Q: The target is a polymer-forming cytoskeletal protein from the Patescibacteria group: MFTKDEKNSSESETIIGPSVQVEGNFNGEGNIIVEGQVSGSLKTKGDLRIGTNAKIKADIEARNIFNAGEIRGSTVIAKDKIELTKTAKVNSNVKASVISIEAGAIINGKVNMSQEAAEESQPLELQDKKEKNNRK

The starting minibinder is: SKRLTLEPVRKDGILKIRIIIKDGDKEKEIEIEMPDPNKSSEIPDGIYPIEKNVPIILKNGEMYLKARLN

Co-folded model of the target and the binder:
């Protein structure tokens, strides 16, 4: 048995449909799919997927962000990765450990790469001590 | 279609951005030094064109991306 946590057991999905407009603070624990409009704050501990026609004017926090839509806001923070697909348009300051941009995407803004992921490739603590472990 | 991936790396204490450019089956890797908030570093302001229409702009210790990747 190599993992202690159940896979997929705590994963929930919330879908903000194309006709939905959320204003205010949305906080979730699972994955969120946005196909409508969000203003204010959008936070989750899970992954955030933003559809092609979605329009977000919000501060965003998620683990991974997969964006095909429009983001205009102050701050977009991914704990791990931001991925922009070919239809994505981002005008925001972004922070992530990895940023991936597909041909077609547009991004304008300040970029802050999370230095916690920018570790040297030396294995200082190779077995038992993982200060950058799975707590993110 | 072309894809850019940016990730931070640290080599010999120097903070850099590793840029991986995948274009079909071809892959290219570029590293540029980036401003390190934990260190006093002076990286010249300027526009660092890493790909057509994908400049990385360094200004006053901040990094900006203004990109239309085609």
């Amino acid at each position: 048995m190599f993992t202690k946590d159940e896979k997929n057991s705590s994963e929930s999905e919330t879908i903000i449909g194309p006709s939905v407009q959320v204003e205010g603070n949305f906080n979730g624990e699972g994955n969120i799919i946005v196909e409508g409009q969000v203003s204010g704050s959008l936070k989750t501990k899970g992954d955030l997927r933003i559809g092609t026609n979605a329009k977000i004017k919000a501060d965003i926090e998620a683990r991974n962000i997969f964006n095909a839509g429009e983001i205009r806001g102050s701050t977009v923070i991914a704990k791990d990765k931001i991925e922009l697909t070919k239809t994505a348009k981002v005008n925001s300051n972004v922070k992530a450990s990895v940023i991936s941009i597909e041909a077609g995407a547009i991004i304008n803004g300040k970029v802050n790469m999370s230095q916690e992921a920018a570790e040297e490739s030396q294995p200082l603590e190779l077995q038992d001590k993982k200060e950058k472990n799975n707590r993110k | 279609s072309k894809r850019l991936t940016l990730e931070p790396v640290r080599k010999d204490g120097i903070l850099k951005i590793r840029i991986i450019i995948k274009d079909g089956d071809k892959e290219k890797e570029i590293e540029i030094e980036m401003p390190d908030p934990n260190k006093s570093s002076e990286i010249p302001d300027g526009i660092y064109p890493i790909e057509k229409n994908v400049p990385i702009i360094l200004k006053n210790g901040e990094m900006y991306l203004k990109a239309r990747l085609n």

A: All structures and binding effects here are computed, not measured.

Q: The first design changes binder arginine 3 to methionine and threonine 5 to alanine. Arg3 forms salt bridges with target Glu83 and Glu102 and hydrogen-bonds to Ser100, which Thr5 grazes. Is affinity gained or lost?

A: Predicted affinity falls sharply, and no reliable bound structure emerges. Losing Arg3's polar contacts is a plausible cause, though either replacement could contribute. The starting binder remains the parent, the best design so far.

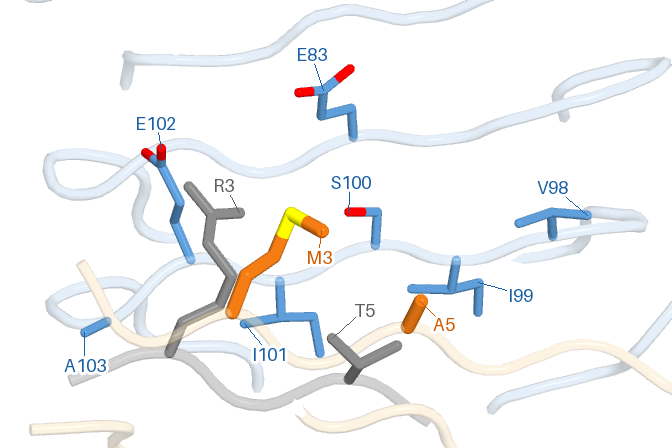
Arginine 3 to methionine and threonine 5 to alanine near target Glu83, Ser100 and Glu102, with old side chains gray, new ones orange and target residues blue. Throughout, dashed lines are the polar contacts of just the one model drawn; a bond that most other predictions lack is treated as absent in the text.

Q: What comes of leucine 6 to glutamine with leucine 15 to phenylalanine? Leu6 pairs backbones with target Ile99, and Leu15 brushes target Ala118.

A: A large predicted reduction in binding, leaving the binder's placement uncertain. Polar glutamine may suit this strand poorly, or phenylalanine may be too bulky.

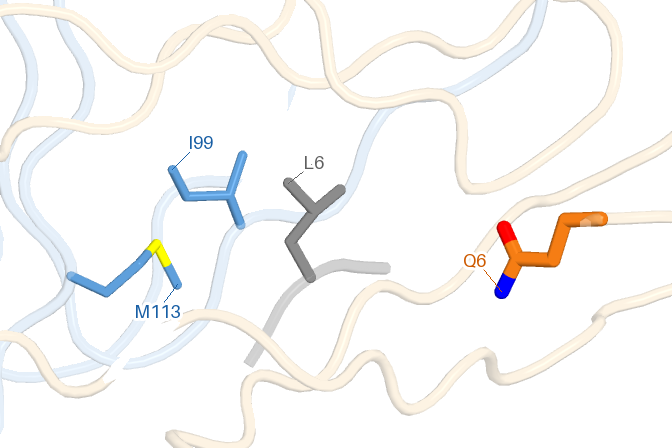
Leucine 6 to glutamine, overlaid on the parent's pose, near target Ile99 and Met113.

Q: What do leucine 6 to isoleucine and tyrosine 64 to tryptophan do? Tyr64 rests against target Gly109 and Lys110.

A: Modelled binding holds steady, so the parent stays. Ile6 keeps the backbone bond and reaches target Met113, while Trp64 retains tyrosine's contacts. Similar chemistry seems tolerated at both positions.

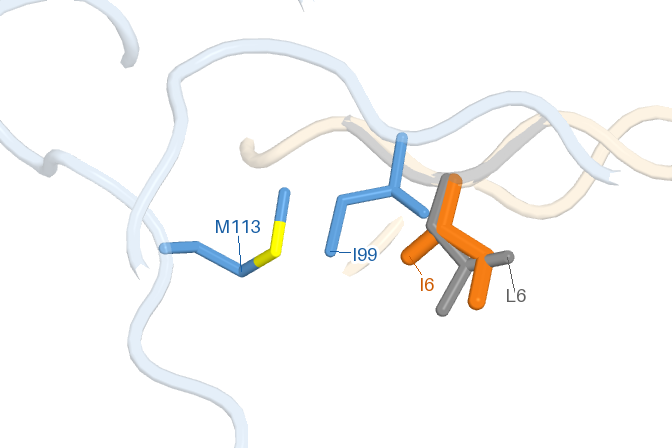
Leucine 6 to isoleucine beside target Ile99 and Met113.

Q: Binder Lys66 skims target Ile107 and Asn108. Does lysine 66 to asparagine loosen the hold?

A: No, the predicted hold is unaffected. Asn66 makes equally faint contact, suggesting that the charge contributes little.

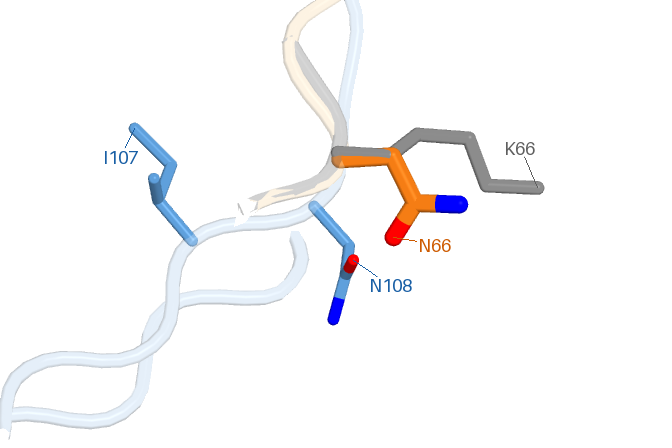
Lysine 66 to asparagine near target Ile107 and Asn108, with the parent superimposed.

Q: Is leucine 15 to methionine with glutamate 62 to tyrosine harmful or helpful? Leu15 grazes target Ala118, and Glu62 forms a salt bridge with target Lys110.

A: Roughly neutral, by prediction. Met15 meets target Gln115, and Tyr62 touches Lys110 without the charge pairing. Binder Arg3 also loses its bridge to target Glu83, so gains and losses may cancel.

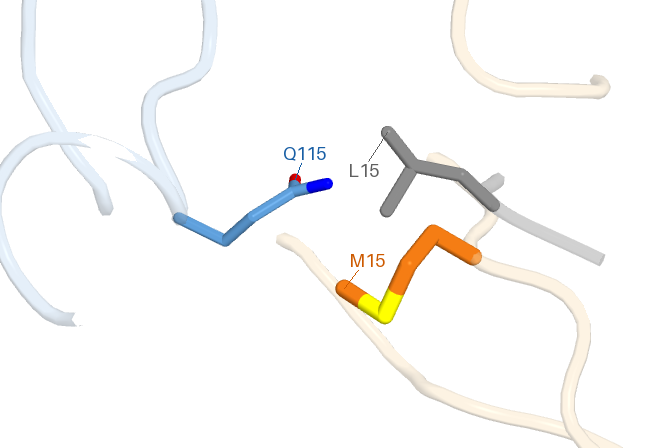
Leucine 15 to methionine near target Gln115, with the parent superimposed.

Q: Binder Glu7 lightly contacts target Ser97, Val98 and Met113. Does glutamate 7 to leucine gain or lose affinity?

A: It gains predicted affinity and becomes the parent. Leu7 itself still makes little contact, but binder Pro8 now meets target Ala117, and binder Arg10 adds a backbone bond to target Ala118 and contact with Glu119. Leucine may help the strand settle against this target loop.

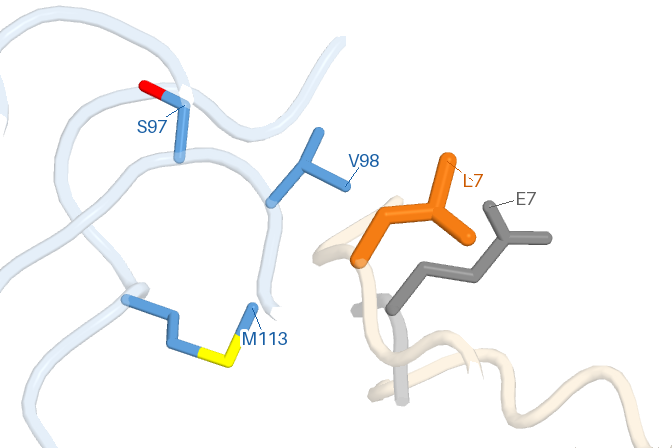
Glutamate 7 to leucine near target Ser97, Val98 and Met113.

Q: What is the outcome of leucine 4 to valine with arginine 68 to tyrosine? Leu4 pairs backbones with target Ile101, and Arg68 lies against target Ile106.

A: No meaningful shift in computed binding. Both contacts persist, so neither appears to require the original side chain.

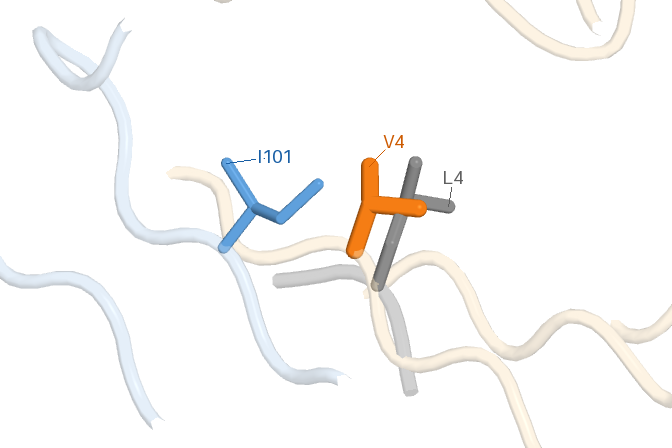
Leucine 4 to valine beside target Ile101.

Q: What do serine 1 to threonine and leucine 65 to isoleucine do? Ser1 grazes target Ala103, while Leu65 nestles against target Ile107 and Val111 and pairs backbones with Gly109.

A: They weaken predicted binding. Thr1 has no lasting contact, and Ile65 loses the packing against Ile107. Isoleucine's branching near the backbone may fit poorly, though its effect is not isolated.

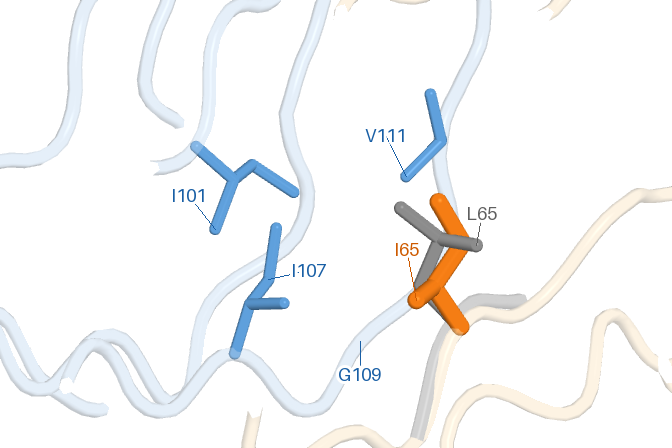
Leucine 65 to isoleucine among target Ile101, Ile107, Gly109 and Val111.

Q: Does leucine 65 to lysine, at that same spot, reduce the hold?

A: Yes, the predicted hold is greatly reduced, with no dependable complex. Target Ile107 and Val111 are hydrophobic and probably favor leucine's shape and lack of charge.

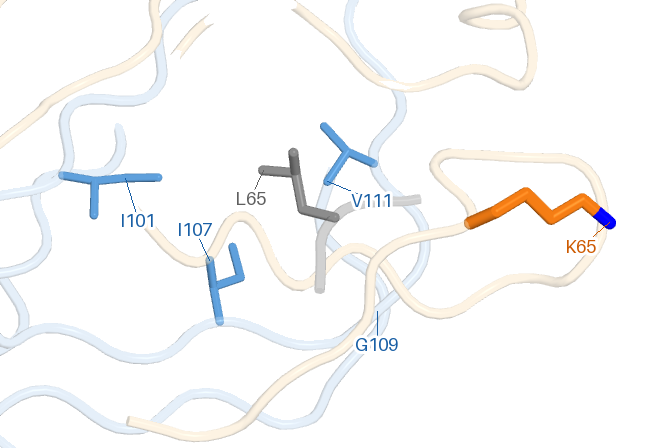
Leucine 65 to lysine, overlaid on the parent's pose, near target Ile107 and Val111.

Q: Binder Arg10 makes backbone bonds with target Ala118 and Glu120 and touches Glu119. Is arginine 10 to asparagine harmful or helpful?

A: Harmful, in the model. Asn10 only brushes target Gln122, and binder Arg18 loses its salt bridge to Glu120. A long, positive side chain may help hold this acidic loop in place.

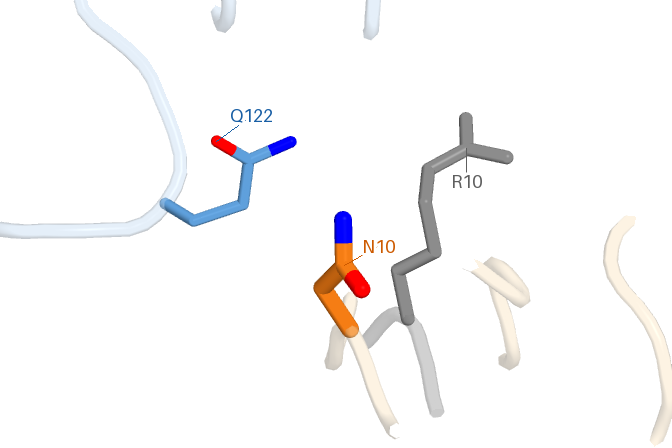
Arginine 10 to asparagine near target Gln122, with the parent superimposed.

Q: Do proline 49 to glutamine and asparagine 60 to aspartate gain or lose affinity? Neither original residue consistently touches the target.

A: The design gains predicted affinity and is the new parent. Neither new residue engages the target, and binder Glu62 loses its salt bridge to target Lys110. The contacts do not explain the gain.

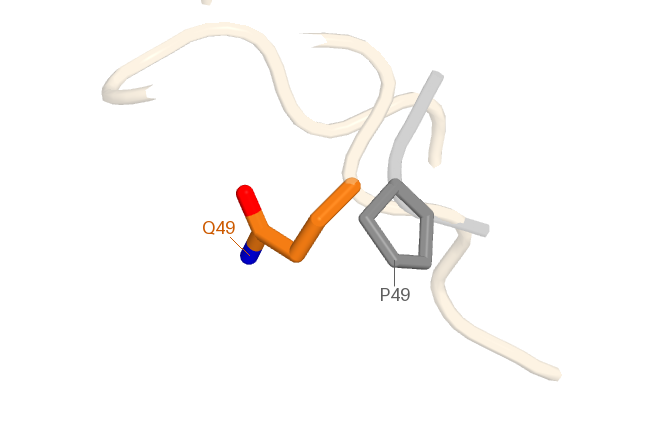
Proline 49 to glutamine, with no target residue close enough to draw.

Q: What comes of leucine 4 to phenylalanine with methionine 63 to serine? Leu4 and Met63 pack and pair backbones with target Ile101 and Val111, respectively.

A: A large reduction in expected binding. Phe4 keeps only its backbone bond, Ser63 merely grazes target Asn108, and binder Leu65 loses its grip on target Ile107 and Gly109. Small, polar serine may unseat this strand, although phenylalanine could share the blame.

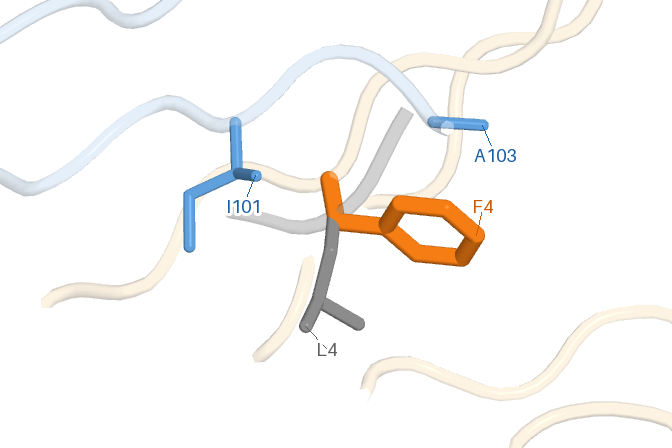
Leucine 4 to phenylalanine near target Ile101 and Ala103.

Q: What does arginine 10 to asparagine do alongside isoleucine 17 to tryptophan? Arg10 holds the target's acidic loop, and Ile17 contacts target Met113.

A: Predicted binding weakens greatly. Asn10 lets go of the loop, while Trp17 spreads across target Val111, Asn112 and Met113. Asn10 is already unfavorable alone, and tryptophan may add crowding, since binder Leu6 loses contact with Met113.

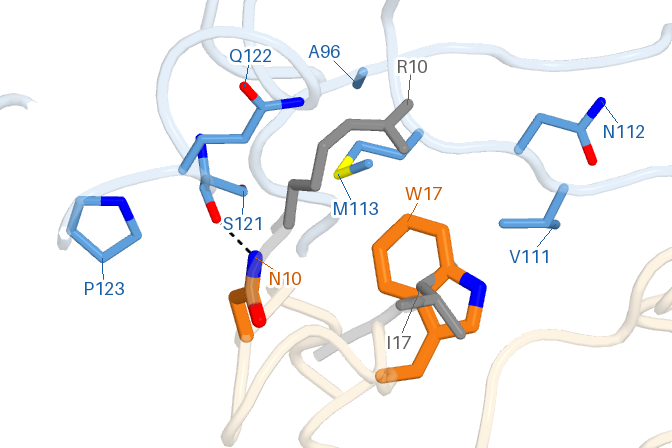
Isoleucine 17 to tryptophan and arginine 10 to asparagine, with target Val111, Asn112, Met113 and Gln122.

Q: Do leucine 4 to isoleucine and lysine 66 to asparagine loosen the hold? Leu4 sits against target Ile101, and Lys66 skims target Ile107 and Asn108.

A: No, the modelled hold is about the same. Ile4 loses the packing but keeps the backbone bond, which may matter more, and Asn66 remains peripheral.

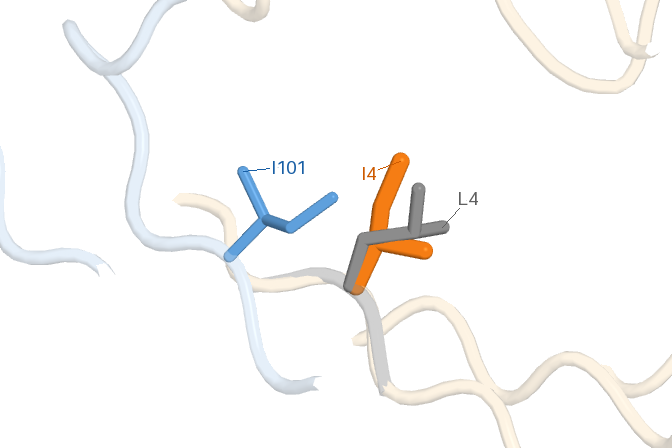
Leucine 4 to isoleucine beside target Ile101.

Q: Is isoleucine 17 to leucine with isoleucine 43 to valine harmful or helpful? Ile17 touches target Met113, while Ile43, in a binder loop, has no regular target partner.

A: Helpful, by prediction, and both carry forward into the parent. Leu17 only grazes Met113, and Val43 stays off the interface, so the contacts offer no clear reason.

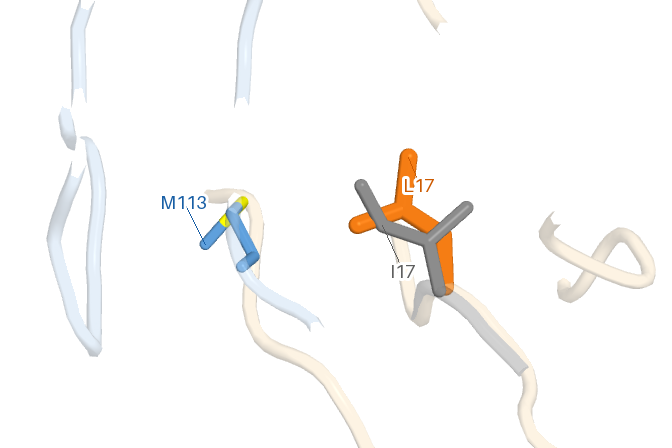
Isoleucine 17 to leucine near target Met113.

Q: What is the outcome of arginine 3 to threonine with valine 9 to tryptophan? Arg3 engages target Glu83, Ser100 and Glu102, and Val9 brushes the target loop around Ala118.

A: A reduction in predicted binding. Thr3 loses the salt bridge and hydrogen bond, Trp9 hardly reaches Ala118, and binder Arg10 loses its backbone bonds to the loop. Either replacement could be responsible.

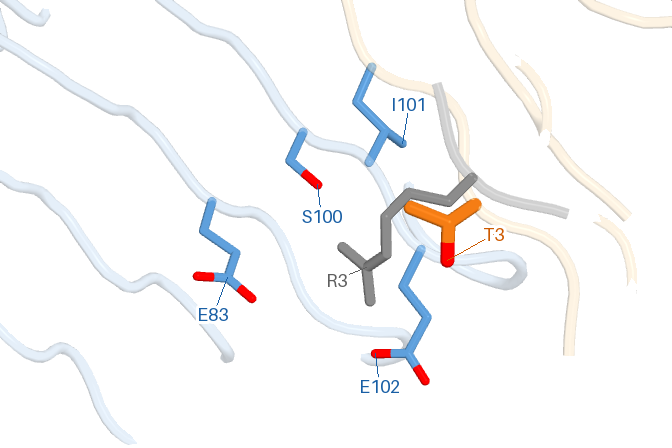
Arginine 3 to threonine near target Glu83, Ser100 and Glu102.

Q: What do aspartate 12 to asparagine and lysine 16 to phenylalanine do? Asp12 grazes target Glu119, and Lys16 has no stable target contact.

A: Nothing notable for computed binding. Asn12 makes a backbone hydrogen bond to Glu119 and touches target Gln127, while Phe16 meets target Lys130. This end of the target may be too flexible to reward extra contacts.

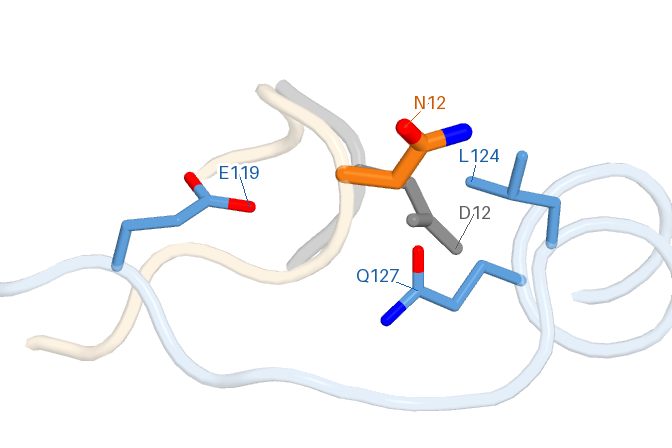
Aspartate 12 to asparagine near target Glu119, Leu124 and Gln127, with the parent superimposed.

Q: Do leucine 4 to valine and leucine 69 to phenylalanine gain or lose affinity? Both leucines contact target Ile101. Leu69 also touches target Glu102 and Ala103 and pairs backbones with Gly104 and Ala105.

A: Predicted affinity drops steeply. The backbone bonds survive, but Val4 loses packing against Ile101, and Phe69 against Glu102. Since an earlier design tolerates Val4, the bulky ring is the likelier cause, though it is not tested alone.

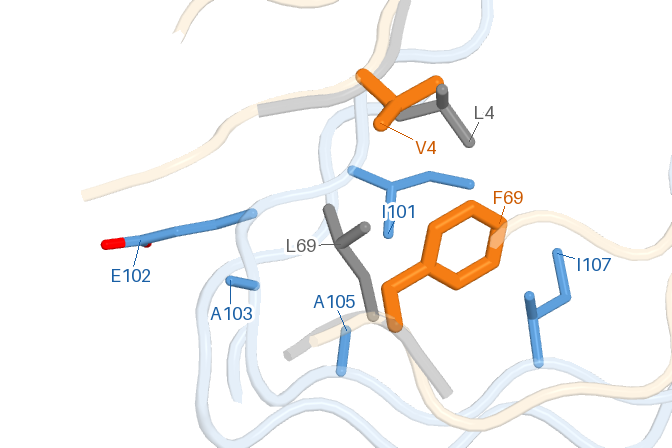
Leucine 69 to phenylalanine and leucine 4 to valine around target Ile101, Glu102 and Ala103.

Q: Do leucine 15 to methionine and leucine 65 to lysine reduce the hold? Leu15 now touches target Ser114, and Leu65 sits against target Ile107 and Val111.

A: Yes, the predicted hold is far weaker, with no trustworthy bound arrangement. Lys65 does this alone too, so charge against the hydrophobic patch probably explains it.

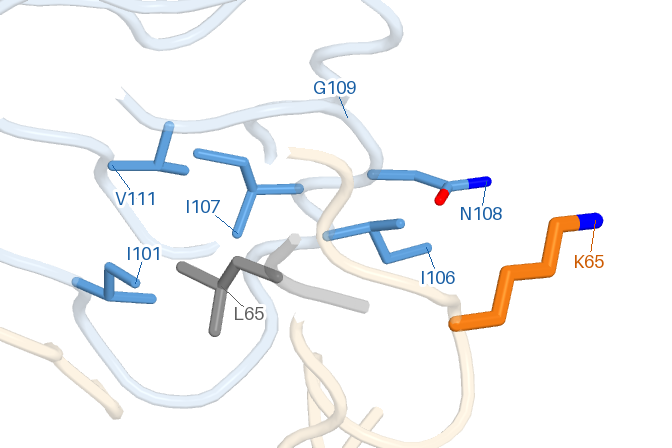
Leucine 65 to lysine, overlaid on the parent's pose, near target Ile101, Ile107 and Val111.

Q: Which design is best overall?

A: The last parent, predicted to bind far better than the start: SKRLTLLPVRKDGILKLRIIIKDGDKEKEIEIEMPDPNKSSEVPDGIYQIEKNVPIILKDGEMYLKARLN

It carries glutamate 7 to leucine, isoleucine 17 to leucine, isoleucine 43 to valine, proline 49 to glutamine and asparagine 60 to aspartate.

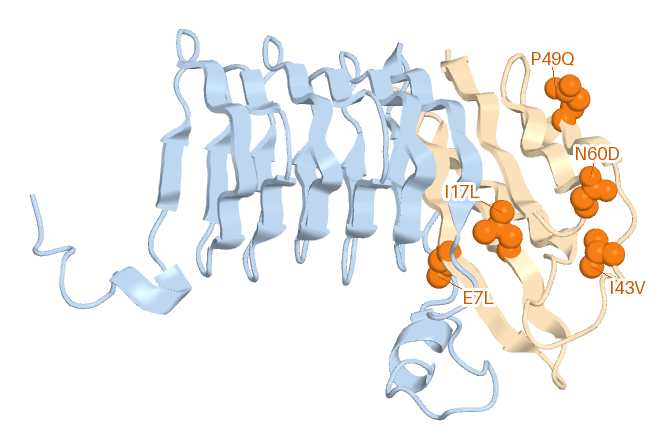
The final complex, with the target pale blue, the binder pale orange and side chains that differ from the start as orange spheres.

Q: What does this target want from a binder?

A: The predictions favor two binder strands pairing with the target's backbone, one along target Ile99 to Ala103 and the other along Gly104 to Val111. Hydrophobic, nonaromatic side chains suit binder positions 4, 6, 63, 65 and 69, especially leucine at 65. Arginine is favored at binder position 3, facing target Glu83 and Glu102, and at 10, beside the acidic loop. Leucine is preferred to glutamate at 7, while the other retained replacements help as pairs, for unclear reasons.

Binder positions 62, 64, 66 and 68 appear more tolerant. The predictions argue against lysine at 65 and asparagine at 10. Less certainly, because the replacements come in pairs, they disfavor losing Arg3, polar residues at 6 or 63, and bulky rings at 4, 17 or 69.